A small binder for a lipocalin-like domain

The most distinctive residue in this site was a glycine in the middle of a target strand, where the missing side chain left room for a ring from the starting binder. The target was a lipocalin-like domain-containing protein from Alphaproteobacteria, and the binder was an 87-residue miniprotein.

The target sequence: MTGVVNAATRSRKRLPGHDPGTNVEKRNAAMSSEQIGPFLGTWILDLDESEFDQSDLPQAATCRIEEEFGLVTIRMSIISASGEEISGEITGVPGAPGARLSESGLADRLLLYFEDEQTLTSEAKRGNLTLMTARRRLSDDGQSLEVEQSVEVPGQGSVVNTGIYRRAQ

The starting binder: EVPPELRGRITQRVSQYRTVRNPDGTEVRQGLTVEQIYDPDTDRDRPRYRAENITPEQLQEIRDRLKELSEKYGFDVPDIDFTASDL

Predicted structure:
Amino acid sequence: MTGVVNAATRSRKRLPGHDPGTNVEKRNAAMSSEQIGPFLGTWILDLDESEFDQSDLPQAATCRIEEEFGLVTIRMSIISASGEEISGEITGVPGAPGARLSESGLADRLLLYFEDEQTLTSEAKRGNLTLMTARRRLSDDGQSLEVEQSVEVPGQGSVVNTGIYRRAQ
Amino acid sequence: EVPPELRGRITQRVSQYRTVRNPDGTEVRQGLTVEQIYDPDTDRDRPRYRAENITPEQLQEIRDRLKELSEKYGFDVPDIDFTASDL
């Protein structure tokens, strides 16, 4: 009965110095840096082209997306209808396992990932329940970014807003 | 290169500010920032709060407004239970 478990554990052979996981991680980070390229820059909300289901249309909004060594920062800045300056910033490596949050909030995990080559998505979750999403979909010509934000509000269900952003230049 | 403590993590910051005119005509920025900061003791992010030019009487209104706007515009903000004495 002895030795079988030890032999199986010790008999797993890997090529020393060639860790495929490490090389794949470096290549995946480089590919992630290439995937973010079309998203980079400053995106300005096009109020004329956007449709909000809510009566509280913002005065202005920008979405700024930046990258450094695979670390992506998304900064959304909004001037509310009342003139308040609201901003949200998420920084992370797309596709990484996500952040674990303290028990003091509703969400226990934050995620950032590419759903496909044209969609950059962030989520806030509690267990298996998605509480909040932001889906940033790049147009085929790379000149517009559709940002769909969804929030689960207790007693009200899902609140969804969609903004059309145009590349600043 | 991404610092090792940031690999696999997402940091988050949400802030709300407004310009308020004082009775003497000067203007100040008033607002609240909430950050998620990595806490190595728990291996989890925890919120940290920073308030600027908020009186204790204004705290609840500003907390409520931040939550309302965050839900409206899709920002995740932890439920906050800090009091004026924490400012």
């Amino acid at each position: 009965m002895t030795g079988v478990v030890n032999a199986a554990t010790r008999s797993r052979k890997r090529l020393p110095g060639h860790d495929p996981g490490t090389n794949v991680e470096k290549r995946n980070a480089a590919m992630s840096s290439e995937q973010i390229g079309p998203f980079l820059g400053t995106w300005i909300l096009d109020l004329d082209e956007s449709e909000f289901d809510q009566s509280d249309l913002p005065q202005a909004a920008t979405c700024r997306i930046e990258e450094e060594f695979g670390l992506v920062t998304i900064r959304m800045s909004i001037i509310s209808a009342s003139g308040e300056e609201i901003s949200g910033e998420i920084t992370g490596v797309p596709g990484a396992p996500g952040a674990r949050l303290s028990e003091s909030g509703l969400a226990d995990r934050l995620l950032l990932y590419f759903e496909d080559e044209q969609t950059l998505t962030s989520e806030a979750k509690r267990g298996n329940l998605t509480l909040m999403t932001a889906r940033r979909r790049l147009s085929d010509d790379g000149q517009s970014l559709e940002v769909e934000q969804s929030v689960e509000v207790p007693g009200q269900g899902s609140v969804v807003n969609t903004g059309i952003y145009r590349r600043a230049q | 290169e991404v610092p090792p403590e940031l690999r696999g993590r997402i940091t988050q910051r949400v802030s709300q500010y407004r310009t308020v005119r004082n009775p003497d005509g000067t203007e100040v920025r008033q607002g609240l920032t909430v950050e998620q900061i990595y806490d190595p003791d728990t291996d989890r992010d925890r919120p940290r709060y920073r308030a600027e030019n908020i009186t204790p009487e204004q705290l609840q209104e500003i907390r409520d407004r931040l939550k309302e706007l965050s839900e409206k515009y899709g920002f995740d903000v932890p439920d906050i239970d800090f009091t004026a004495s924490d400012l």

All the structures and binding outcomes here were predictions, with no affinity measurement behind them.

At the outset, the binder's first strand paired with the target strand running from Glu85 to Thr91. Binder Phe75 lay on that glycine, Gly88, while a helix and several loops touched the surface nearby. Each mutant was built on the current lead and compared with it.

We begin with aspartate in place of Arg44 and proline in place of Asp79. Against the starting design, this mutant was predicted to bind tighter. Binder Arg44 had packed on a target loop, close to the like charge of Arg100, whereas aspartate made no steady contact. Pro79 packed on target Leu106, which its predecessor had only grazed. Less repulsion or better packing may have outweighed the loss of neighbouring bonds to Arg100. This became the current lead.

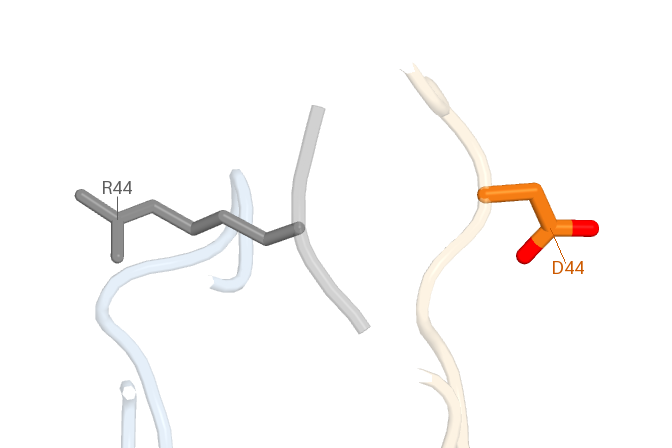
Aspartate in place of Arg44, with no target residue near enough to draw; close-ups show old side chains gray, new ones orange and target residues blue. Each close-up shows one of several predicted models, with close polar atoms joined by dashes; the discussion ignores those that don't recur across predictions.

With alanine in place of Glu1 and tryptophan in place of Tyr73, predicted affinity decreased. Binder position 1 hardly touched the target either way. The helix residue Tyr73 had hydrogen-bonded to the backbone of target Asp56 and packed on Pro58, Ile78 and Ser80. Tryptophan lost the bond and the Ile78 contact, and the strand pairing slipped, perhaps to accommodate the larger ring.

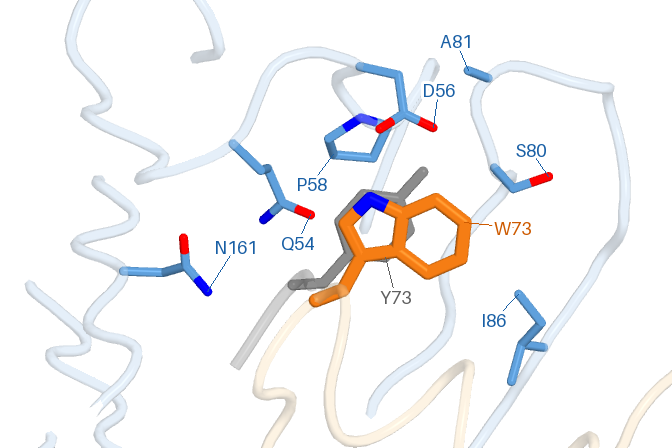
Tryptophan in place of Tyr73, near target Asp56, Pro58 and Ser80.

A mutant with glutamine in place of Val2, histidine in place of Arg13, isoleucine in place of Asp39 and tryptophan in place of Asp43 probably bound far less strongly. It could not be placed reliably on the target, so its contacts were unknown. Removing Arg13's salt bridge to target Glu89 was one possible cause.

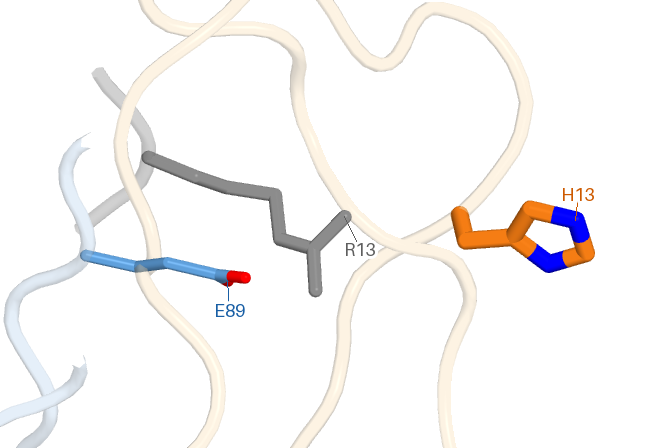
Histidine in place of Arg13, laid onto the earlier pose beside target Glu89.

Next came isoleucine in place of Val2, leucine in place of Gln16, arginine in place of Tyr17 and tyrosine in place of Asp76. Against the current lead, these likely won on binding. Binder Asp76, in a loop, had no steady partner. Tyrosine packed on target Leu101, Ala107, Ala124 and Met132 and hydrogen-bonded to the backbone of Leu106 and Ala107, a natural setting for a ring with a polar tip. On the binder's strand, Leu16 packed on target Glu84 and Arg17 kept the pairing with Glu85, while Ile2 made only glancing contact. Tyr76 was the likeliest contributor, though never tested alone. All four changes were carried forward.

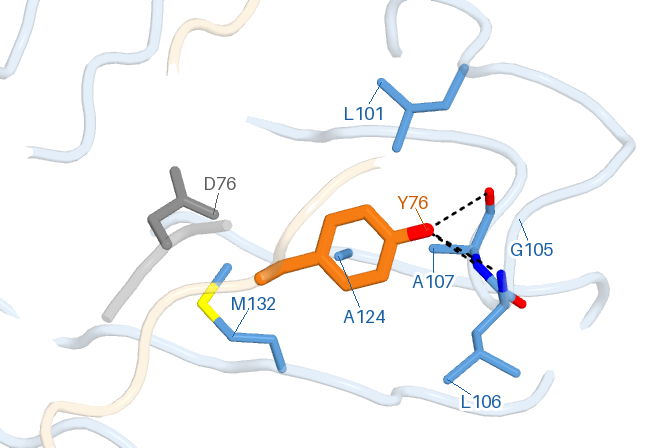
Tyrosine in place of Asp76, among target Leu101, Leu106, Ala107, Ala124 and Met132.

With isoleucine in place of Arg9, tyrosine in place of Lys72, and leucine in place of both Tyr73 and Phe75, modelled recognition of the target was poorer. Phe75 had covered target Met76, Ile78 and Ile86 through Gly88; leucine reached only Gly88 and Ile90, as Leu73 moved onto much of that patch. Tyr72 gave up a salt bridge to target Asp56, and Ile9 left target Leu71. The shifted arrangement apparently could not replace the original rings.

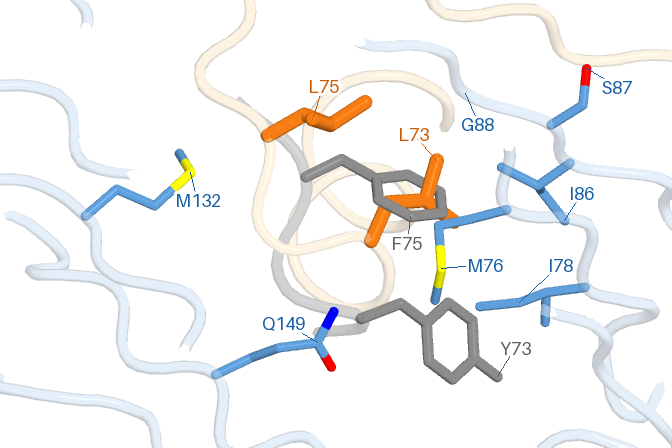
Leucine in place of Tyr73 and Phe75, near target Met76, Ile78, Ile86 and Gly88.

Threonine in place of Ser15, with alanine in place of Asp45, Ile54 and Lys72, seemed neutral for predicted binding. Thr15 kept the backbone pairing with target Ser87, and position 54 touched nothing steadily. Ala45 lost hydrogen bonds to target Ser102 and Glu103. Ala72 lost the salt bridge but kept its backbone bond to target Asn161. Those side-chain bonds looked dispensable, and the current lead stayed.

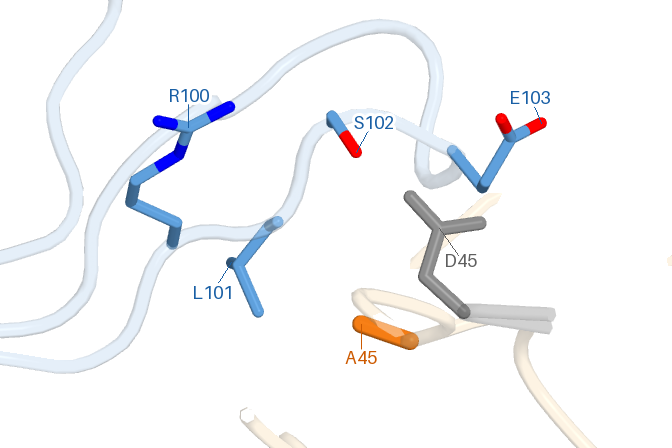
Alanine in place of Asp45, beside target Arg100 through Glu103.

Then came histidine in place of Pro3, alanine in place of Val14, tyrosine in place of Arg17 and glutamate in place of Arg46. This mutant was predicted to bind far more weakly. It docked differently, with binder position 17 pairing with target Ser87 instead of Glu85, and position 3 leaving target Val93 and Ala96. Tyrosine had paired normally in the starting design, so it was hard to blame alone.

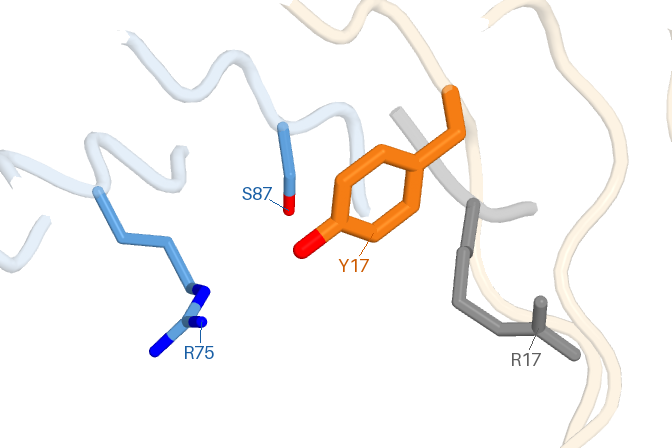
Tyrosine in place of Arg17, near target Arg75 and Ser87.

With methionine in place of Ile10 and arginine in place of Lys72, computed affinity was maintained. Arginine preserved the positive charge and the salt bridge to target Asp56. Met10 gained packing on target Gly92, Ala99 and Leu110, but the binder shifted and lost contacts with target Leu71 and Val93, perhaps an even trade.

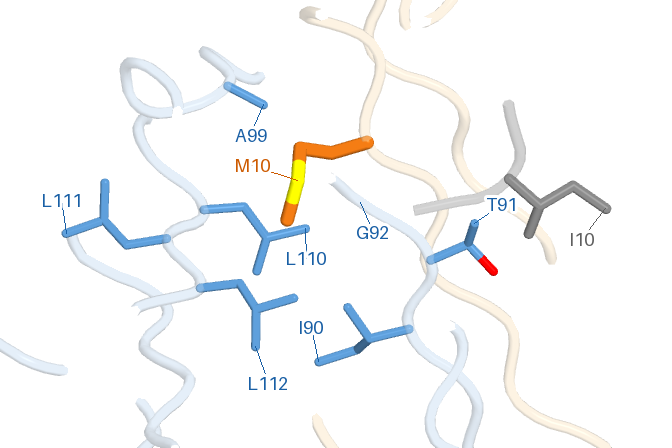
Methionine in place of Ile10, near target Gly92, Ala99 and Leu110.

A mutant with tyrosine in place of Arg65 and phenylalanine in place of Tyr73 probably bound much less strongly. On the helix, Tyr65 replaced a salt bridge to target Glu84 with a hydrogen bond and packing. Phe73, lacking the hydroxyl, traded target Ile86 for Phe52, and the binder shifted. Either the charge or the hydroxyl may have helped position the helix.

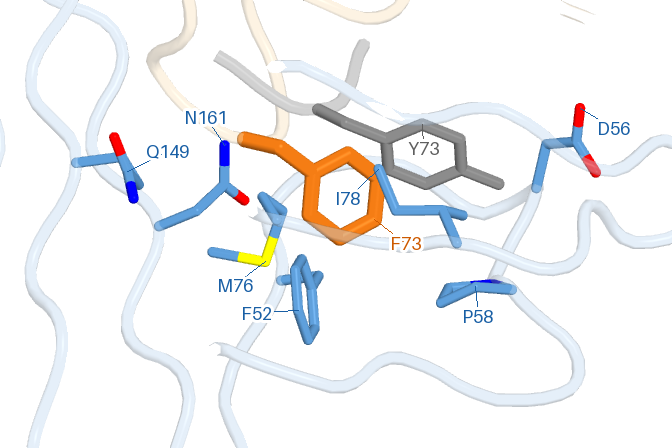
Phenylalanine in place of Tyr73, near target Phe52, Pro58 and Ile78.

Serine in place of Glu5, lysine in place of Glu71, glutamine in place of Lys72 and histidine in place of Phe75 likely lost on binding. Contacts at binder positions 5 and 71 were unchanged, while Gln72 lost the salt bridge. His75 left the hydrophobic patch for target Phe52 and Gln149, and binder Tyr76 lost its hydrogen bonds. Since alanine had been tolerated at 72, the more polar ring was the stronger suspect.

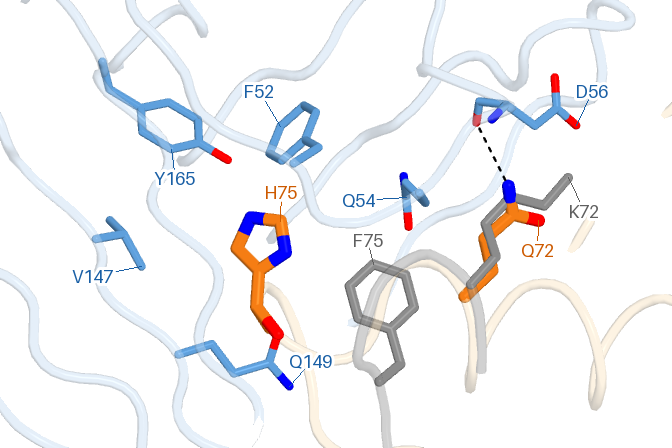
Histidine in place of Phe75 and glutamine in place of Lys72, near target Phe52, Asp56 and Gln149.

With just threonine in place of Ser15 and alanine in place of Asp45, modelled recognition was intact. The backbone pairing with target Ser87 survived, while both side chains' hydrogen bonds went, again suggesting that they contributed little.

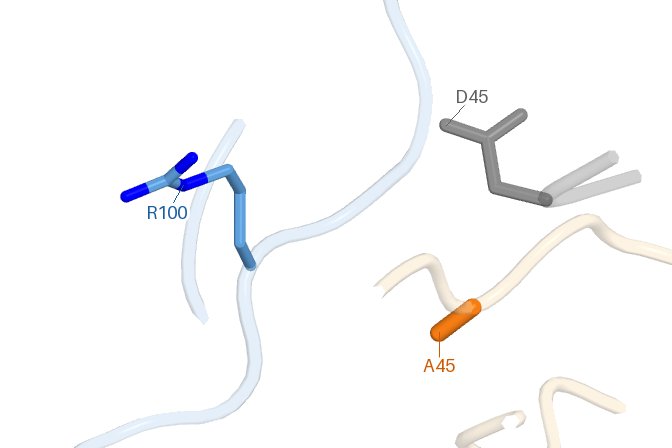
Alanine in place of Asp45, beside target Arg100.

Valine in place of Pro47 and glutamine in place of Glu71 seemed to leave predicted binding about the same. Neither original residue had a steady partner, and the replacements only brushed target Ser102 and Val151, respectively.

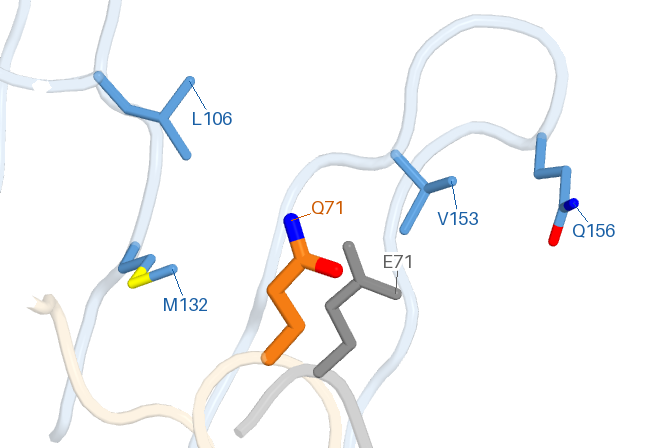
Glutamine in place of Glu71, near target Leu106, Met132 and Val153.

Now take isoleucine in place of Arg17, histidine in place of Gln36, arginine in place of Lys72 and glutamate in place of Tyr73. This mutant was computed to bind more weakly. Ile17 kept its strand pairing and Arg72 its salt bridge, but His36 lost hold of target Ser102. Glu73 retained target Ile78 while losing Pro58 and Ile86, and a charge plausibly suited that hydrophobic surface poorly.

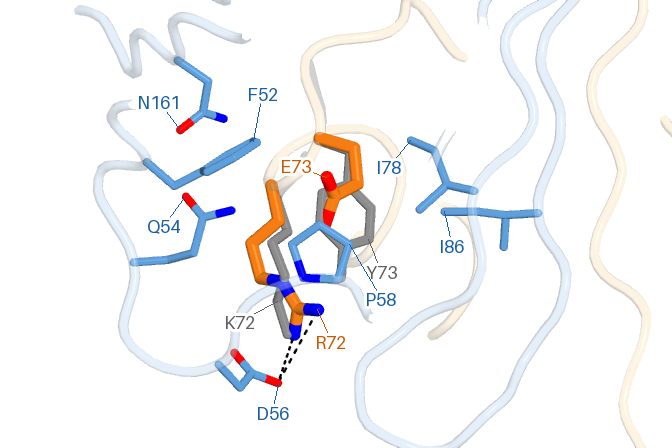
Glutamate in place of Tyr73 and arginine in place of Lys72, near target Asp56, Pro58, Ile78 and Ile86.

With aspartate in place of Glu1, glutamate in place of Arg9, aspartate in place of Arg13 and phenylalanine in place of Arg17, predicted affinity fell sharply. The binder docked differently, with no steady contact at any changed position. Stripping away arginines and adding acids may have turned attraction into repulsion along the target strand bearing Glu85 and Glu89.

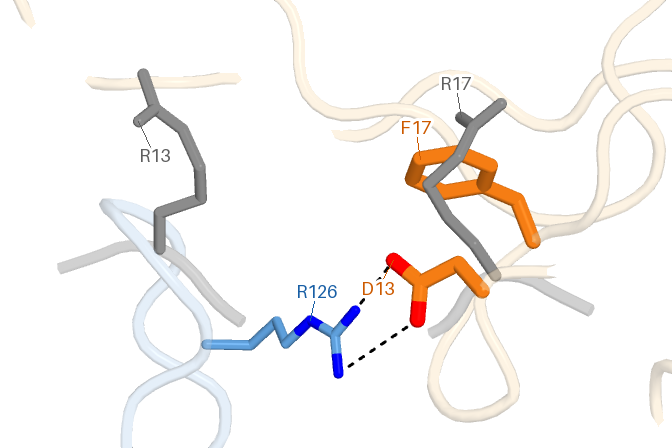
Aspartate in place of Arg13 and phenylalanine in place of Arg17, with target Arg126.

A mutant with valine in place of Glu5 and glutamate in place of Ser15 probably bound about as strongly as the current lead. Glu15 kept the pairing with target Ser87 and gained a salt bridge to target Arg75. Val5 let go of target Leu71, and this and other losses may have offset the gain.

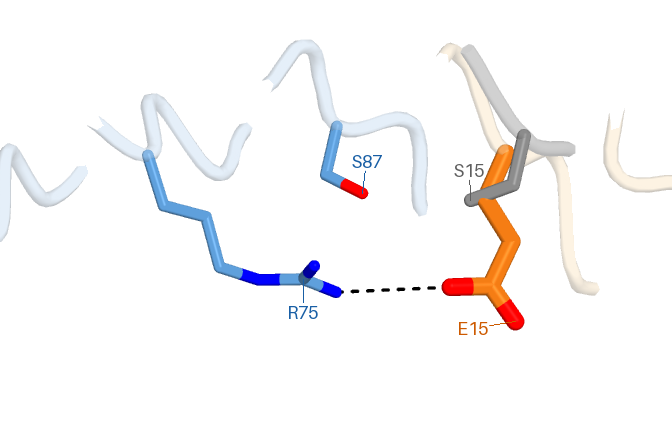
Glutamate in place of Ser15, beside target Arg75 and Ser87.

The best design overall was therefore the fourth mutant, carrying Ile2, Leu16, Arg17, Asp44, Tyr76 and Pro79. It had a confidently modelled interface and was predicted to bind far better than the start.

Its sequence: EIPPELRGRITQRVSLRRTVRNPDGTEVRQGLTVEQIYDPDTDDDRPRYRAENITPEQLQEIRDRLKELSEKYGFYVPPIDFTASDL

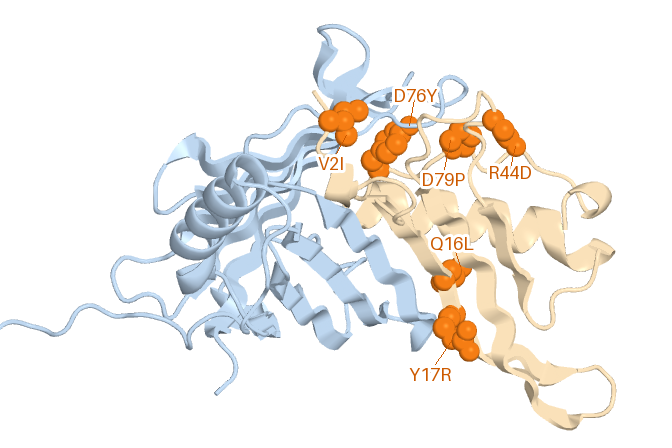
The final complex, with the target pale blue, the binder pale orange and side chains differing from the start as orange spheres.

So what did this target want? With the caution that changes always came in groups, the predictions favored a binder strand paired through positions 11, 13, 15 and 17, with Arg13, Arg29 and Arg65 meeting target Glu89, Glu85 and Glu84. They favored Tyr73 and Phe75 on the hydrophobic surface around target Ile78, Ile86 and Gly88, Tyr76 reaching toward target Ala107 and Met132, and proline at binder position 79. Binder positions 15, 45 and 72 tolerated other side chains. The things to avoid were replacing Tyr73 or Phe75, even with similar residues, putting a like charge beside target Arg100, and trading the binder's arginines for acids along the target's acidic strand.